Biochemist: The target is a PEPxxWA-CTERM sorting domain-containing protein from Caulobacterales.

Target sequence: MKLRTSILAGGLALLLAGPALADITVLPGTAPGALDPVTLDAGPLDFFIDGTVGPSNTALTFTGAENLSVQGQKIVAATGTFNFLLFSLVNPTLTFTGAEFNLNAAANGTTSIFAYDQFGNGFGGVYALKAAGNNFFNVAAANGQHIQSIVVMSSAALDDIAQIRLGGVQALVPEPATWAMMILGFGGVGGLVRLRRRVQALA

Starting minibinder: LEEIKAKLREVHDALVEYQFTMLRTRDEAERSGRPLDDDELKREYKRKMDASQARYDELIPQELAAAEEDERRRRQ

Co-folded model of the target and the binder:
């Protein structure tokens, strides 16, 4: 039973291919390297907030579980506070290698933050939030790792998220042999089906 | 630890599927001219997101405990 779960998780790690360390890190504090600012688009209240990574003009979407708006380049909830936000790039063939953001909490508490690679492997954990002051977090991928999405799921109510930066936006460059082996041998079908559905939805 | 990480990945995959489903539903209604109750769509999406939040709240303490135990074993 535990062996089957480990094999499934191990199989996904093997599908990332090569000797690269598969760890994406999620840490408190600002990012050590240069990242590009994200400009948030004002718009009608919606569960989705659009943004743009400058200077590349890469489109990204923040998805909540309630109506959100943009105030002063901060994402806020129409009802005051929120607990959930998903970061994703609009073009599902793009990934990134770094992110930074500031969570402003209404009360002391905790948040989970997980970054996911293009194969659904999650990295992160649970982090303290302080009600007063900034709660900066940085996400980094190293050694050829790629980040597809970030999920913030906070137990503490959040007043806003601000000072969002992203870096290392690049297209996935599939190696045909690797993809063929994943399709034929190890269940990469799930990942490919998800990518195909996203492309169809965006068209 | 690995068992719990797989469950957290399942929650994440569900969240992505909910996002995809909502966007697709809006797009299909627009293209077909079919009436869409966007408020009902948002309420259904919110119910699913609240369930995912509850699932995360259940799993995160287990992941922390498992991770601490796993780290302790690695030092032995």
């Amino acid at each position: 039973m535990k062996l089957r779960t480990s094999i499934l998780a191990g199989g996904l790690a093997l599908l990332l291919a090569g000797p690269a360390l598969a760890d994406i890190t999620v840490l408190p504090g600002t990012a050590p390297g240069a990242l590009d600012p994200v400009t948030l688009d004002a718009g009608p209240l919606d569960f989705f907030i659009d943004g743009t990574v400058g200077p590349s003009n890469t489109a990204l979407t923040f998805t909540g579980a309630e109506n959100l708006s943009v105030q002063g380049q901060k994402i806020v909830a129409a009802t005051g506070t929120f607990n959930f936000l998903l970061f994703s790039l609009v073009n599902p063939t793009l990934t990134f290698t770094g992110a930074e953001f500031n969570l402003n909490a209404a009360a002391n508490g905790t948040t989970s933050i997980f970054a996911y690679d293009q194969f659904g492997n999650g990295f992160g954990g649970v982090y303290a939030l302080k009600a007063a002051g900034n709660n900066f977090f940085n996400v980094a991928a190293a050694n050829g790792q790629h980040i597809q999405s970030i999920v913030v799921m906070s137990s503490a109510a959040l007043d806003d998220i601000a000072q969002i930066r992203l870096g290392g936006v690049q297209a996935l460059v599939p190696e045909p042999a690797t993809w063929a082996m994943m399709i034929l041998g190890f269940g990469g079908v799930g990942g490919l089906v998800r990518l195909r559905r996203r492309v169809q939805a965006l068209a | 630890l690995e068992e719990i990480k797989a469950k957290l990945r399942e929650v994440h995959d569900a969240l992505v599927e909910y996002q995809f489903t909502m966007l697709r539903t809006r797009d299909e209604a627009e293209r077909s001219g079919r009436p869409l109750d966007d408020d009902e769509l948002k309420r259904e999406y919110k119910r699913k997101m609240d369930a995912s939040q509850a699932r995360y709240d259940e799993l995160i303490p287990q992941e922390l405990a498992a991770a601490e135990e796993d780290e302790r074993r690695r030092r032995q």

Structural biologist: All structures here, and the interface ratings behind each effect, are computed rather than measured.

Biochemist: The first trial is R26Y, in the binder's first helix, where arginine forms a salt bridge with target D46. What happens?

Structural biologist: The predicted effect is negative. The binder can no longer be placed reliably, perhaps because tyrosine is bulky and cannot pair with the acid's charge.

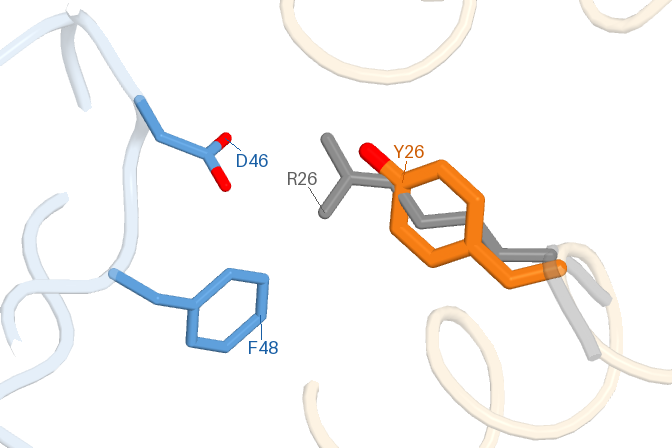
R26Y overlaid on the earlier pose near target D46 and F48, with the old side chain gray, the new orange and target residues blue. Here and below, any dashes link polar atoms that lie close in one sampled model; the text follows the consensus of the predictions, so the two can differ.

Biochemist: What about A6Q with M22G, in the same helix? A6 has no consistent contact, while M22 rests against target F48.

Structural biologist: Together they have a negative predicted effect, leaving no trustworthy pose. Glycine could cost both packing and helix stability, but neither change is tested alone.

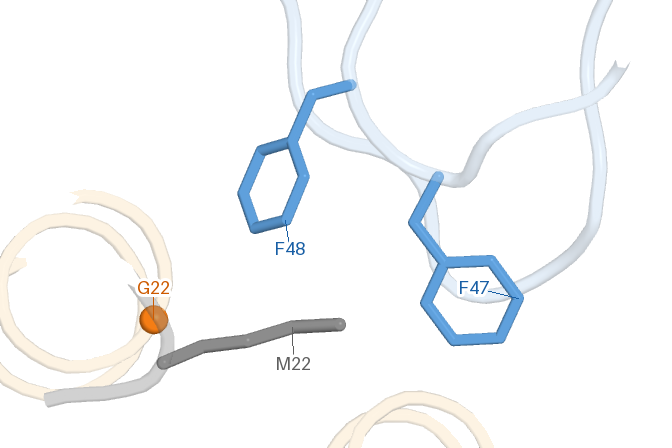
M22G beside target F47 and F48.

Biochemist: In the second helix, Y56 touches target F114 and M153 and hydrogen-bonds to Y116. How does Y56F fare?

Structural biologist: The predicted effect is neutral. The binder shifts, keeping both packing contacts without the hydrogen bond, so the hydroxyl seems dispensable here.

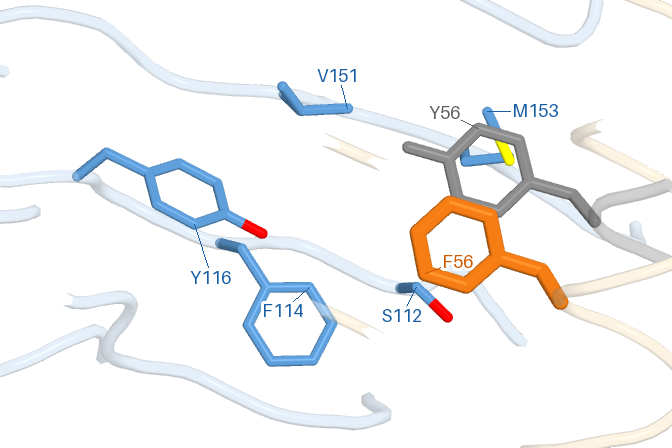
Y56F among target F114, Y116 and M153.

Biochemist: And Y45F with M49I, also in that helix? Y45 lies against target F47 and T63, and M49 against A65 and F84.

Structural biologist: This pair is predicted to be neutral, so the start remains the best design so far. In a shifted pose, F45 meets target F47 and A65, while I49 keeps methionine's partners. Similar hydrophobic side chains apparently suffice.

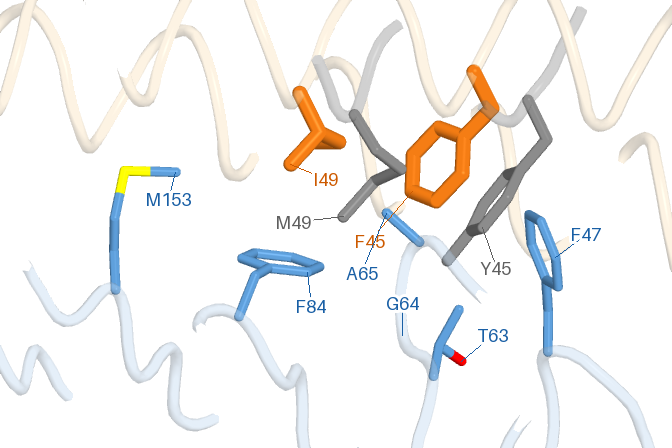
Y45F and M49I near target F47, A65 and F84, with the old binder overlaid on the new pose.

Biochemist: H12, in the first helix, contacts target Y116 and hydrogen-bonds to S149. What does H12M do?

Structural biologist: Its predicted effect is positive, making this the best design so far. Methionine settles among target S112, F114, V151 and M153, and its flexible, nonpolar chain probably suits that largely hydrophobic strand surface. The binder moves, its D13 and V16 reach target Y116, and its R26 loses the salt bridge.

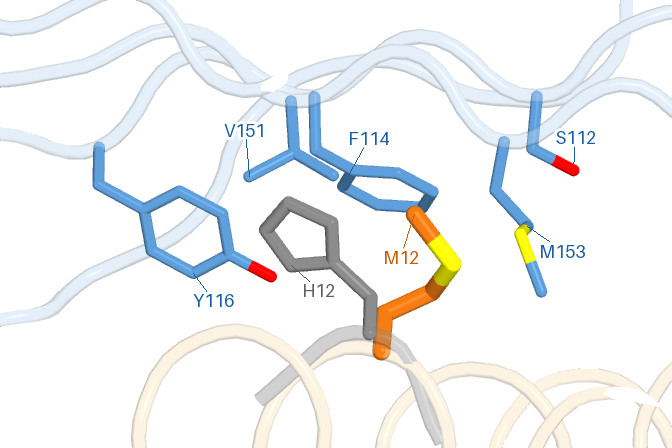
H12M near target S112, F114, V151 and M153, with the old binder overlaid on the new pose.

Biochemist: Binder Y56 now touches target S112, M153 and S155, hydrogen-bonding to S112 and the M153 backbone. What about Y56Q?

Structural biologist: The effect is predicted to be negative. Glutamine hydrogen-bonds to all three in an altered pose, but packs only against M153. That suggests polar bonds cannot replace a ring's broad surface.

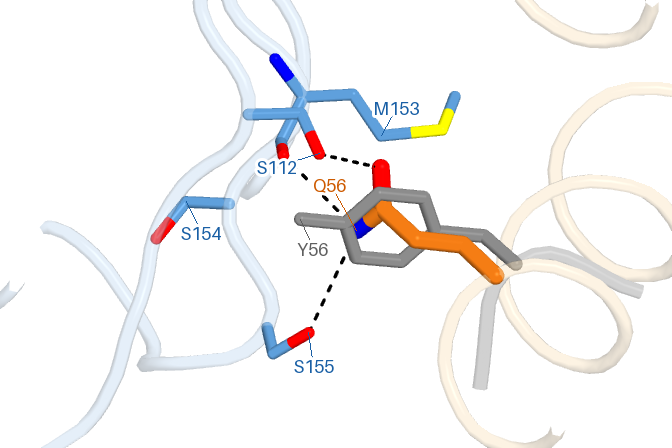
Y56Q near target S112, M153 and S155, with the old binder overlaid on the new pose.

Biochemist: Q19, in the first helix, sits against target T63 and L86, hydrogen-bonding to T63. What comes of Q19L?

Structural biologist: A negative predicted effect. Leucine loses that bond and touches target T63 and F186, while the binder shifts and its V16 leaves target L86. Leucine's forked end may fit poorly here.

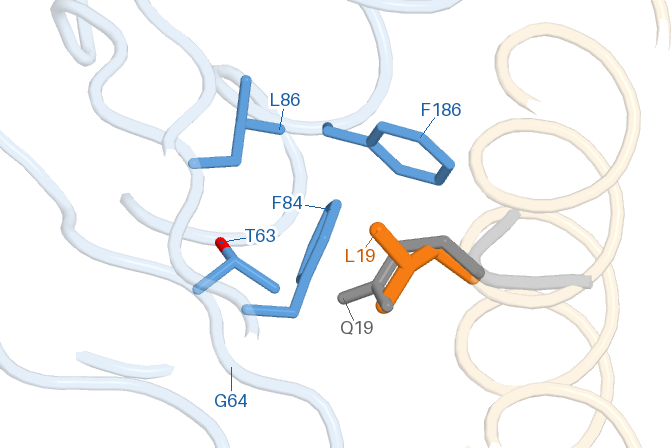
Q19L near target T63, L86 and F186, with the old binder overlaid on the new pose.

Biochemist: How about Y45E? The tyrosine leans on target F47 and hydrogen-bonds to the G64 backbone.

Structural biologist: The predicted effect is strongly negative. The pose moves and glutamate finds no lasting partner. A charged side chain is probably a poor substitute for a ring beside target F47.

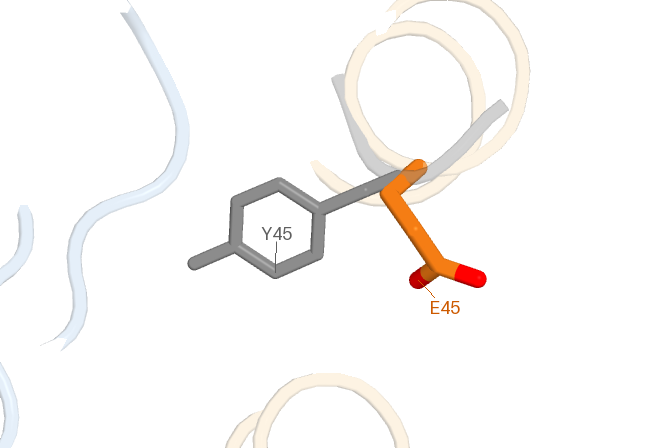
Y45E, with the old binder overlaid on the new pose and no target residue close enough to draw.

Biochemist: Suppose L15V and Y56W come together. Binder L15, in the first helix, contacts target F84 and M153, while Y56 sits at S112, M153 and S155.

Structural biologist: Their joint predicted effect is negative. Valine only grazes target M153, and tryptophan reaches F114 but lacks tyrosine's backbone hydrogen bonds. The binder also shifts, and either change could be responsible.

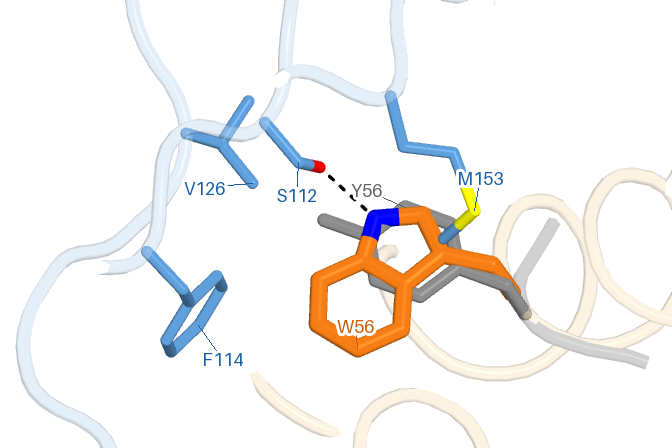
Y56W near target S112, F114 and M153, with the old binder overlaid on the new pose.

Biochemist: And R26I with K42Y? R26 now rests on target F48. K42, in the second helix, touches target F47 and forms a salt bridge with D46.

Structural biologist: Here the predicted effect is strongly negative, with no dependable pose. Removing both positive charges near target D46 is a plausible cause, though their shares cannot be separated.

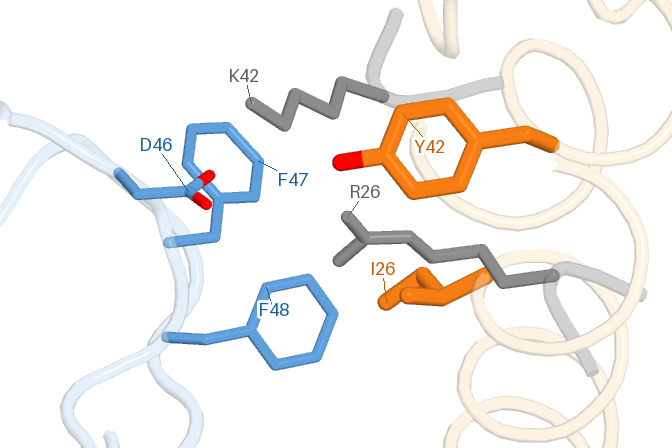
K42Y and R26I overlaid on the earlier pose near target D46, F47 and F48.

Biochemist: What about Q19T, replacing the glutamine that hydrogen-bonds to target T63 and touches L86?

Structural biologist: It has a large positive predicted effect and joins H12M in the best design so far. Threonine still packs against both residues, without the hydrogen bond. A shorter side chain may fit more easily than glutamine or leucine, but the contacts alone don't explain so large a gain.

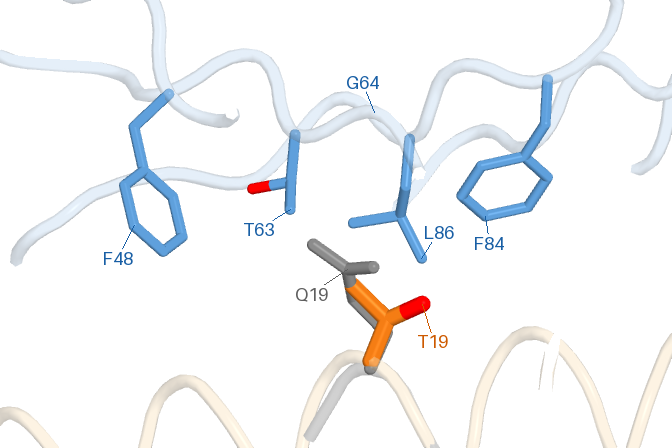
Q19T beside target T63, F84 and L86.

Biochemist: The next trial pairs V16P with D38E. V16, in the first helix, contacts target L86, Y116 and V151, while D38, in the second, has no regular partner.

Structural biologist: The predicted effect is neutral. Proline keeps target Y116 and V151 but loses L86, and E38 approaches the like-charged target D46. Gains and losses elsewhere may balance.

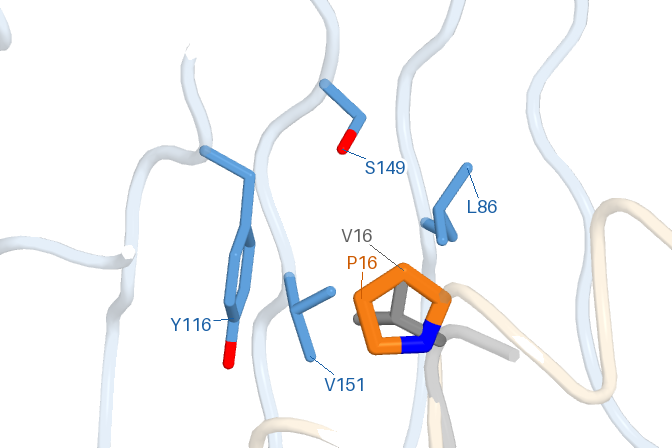
V16P among target L86, Y116 and V151.

Biochemist: And V16P alone, from the same valine contacts?

Structural biologist: Again the prediction is essentially unchanged, so valine stays. Proline keeps the same two partners, and the backbone of binder M12 gains a hydrogen bond to target Y116, possibly compensating. D38E therefore seems to matter little.

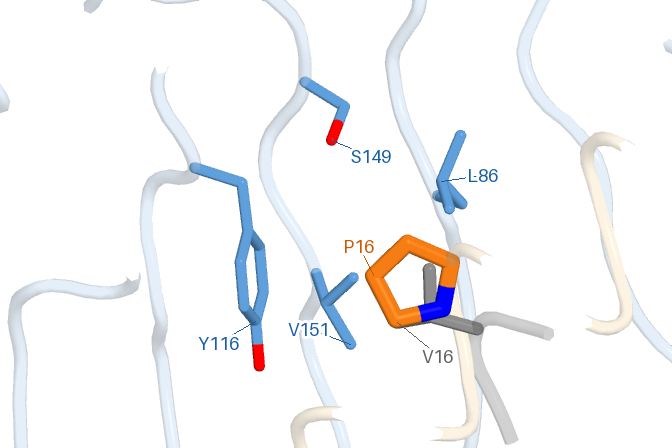
V16P beside target L86, Y116, S149 and V151.

Biochemist: What does Y56W do by itself? Tyrosine still touches target S112, M153 and S155, bonding to the backbones of the first two.

Structural biologist: The predicted effect is negative. Tryptophan adds contact with target S154 and keeps a bond to the S112 side chain, but loses both backbone bonds. Its double ring may be too large to sit as tyrosine does.

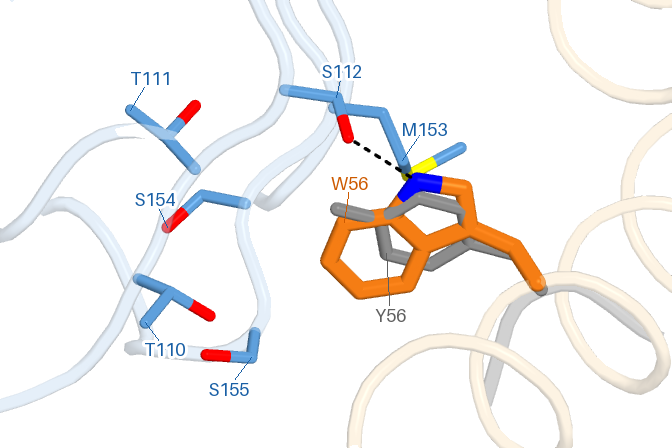
Y56W among target S112, M153, S154 and S155.

Biochemist: And Y56H with E63L? Y56 has those same contacts, and E63, further along the second helix, just brushes target V126.

Structural biologist: The pair's predicted effect is positive, and both changes are kept. Histidine packs against target S112 and M153, hydrogen-bonding to S112 and the M153 backbone. L63 only skims target V126, and binder Q53 gains a bond to target N83. A compact polar ring may suit this site, but neither change can be credited alone.

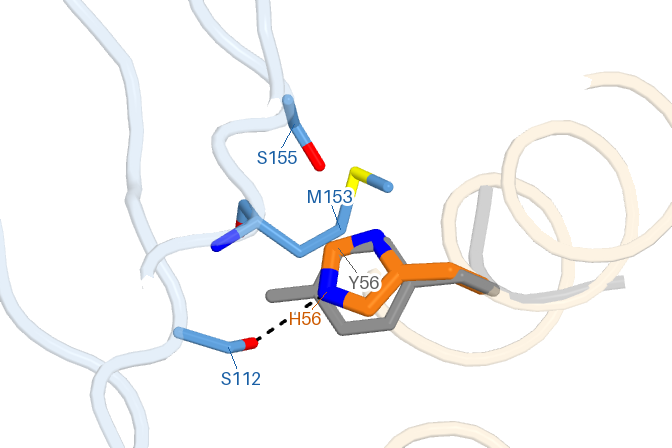
Y56H near target S112, M153 and S155, with the old binder overlaid on the new pose.

Biochemist: Which design ranks highest overall?

Structural biologist: The one carrying H12M, Q19T, Y56H and E63L, which has a confidently predicted interface and ranks far above the start: LEEIKAKLREVMDALVEYTFTMLRTRDEAERSGRPLDDDELKREYKRKMDASQARHDELIPQLLAAAEEDERRRRQ

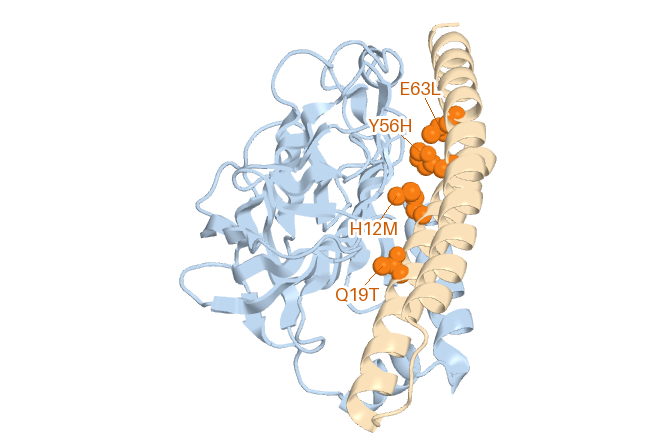
The final complex, with the target pale blue, the binder pale orange and side chains that differ from the start as orange spheres.

Biochemist: So what does this target want from a binder?

Structural biologist: The predictions favor hydrophobic cover for its strands: methionine at binder position 12 against target F114, V151 and M153, with binder L15 and M49 against target F84. They prefer a short threonine at 19, by target T63 and L86, and a modest aromatic ring at 56, by target S112 and M153. Around target D46, F47 and F48, they favor keeping an aromatic residue at 45 and arginine at 26, and probably methionine at 22 and lysine at 42, although those two change only in pairs. They argue against glutamate at 45, leucine at 19, tyrosine at 26, and glutamine or tryptophan at 56.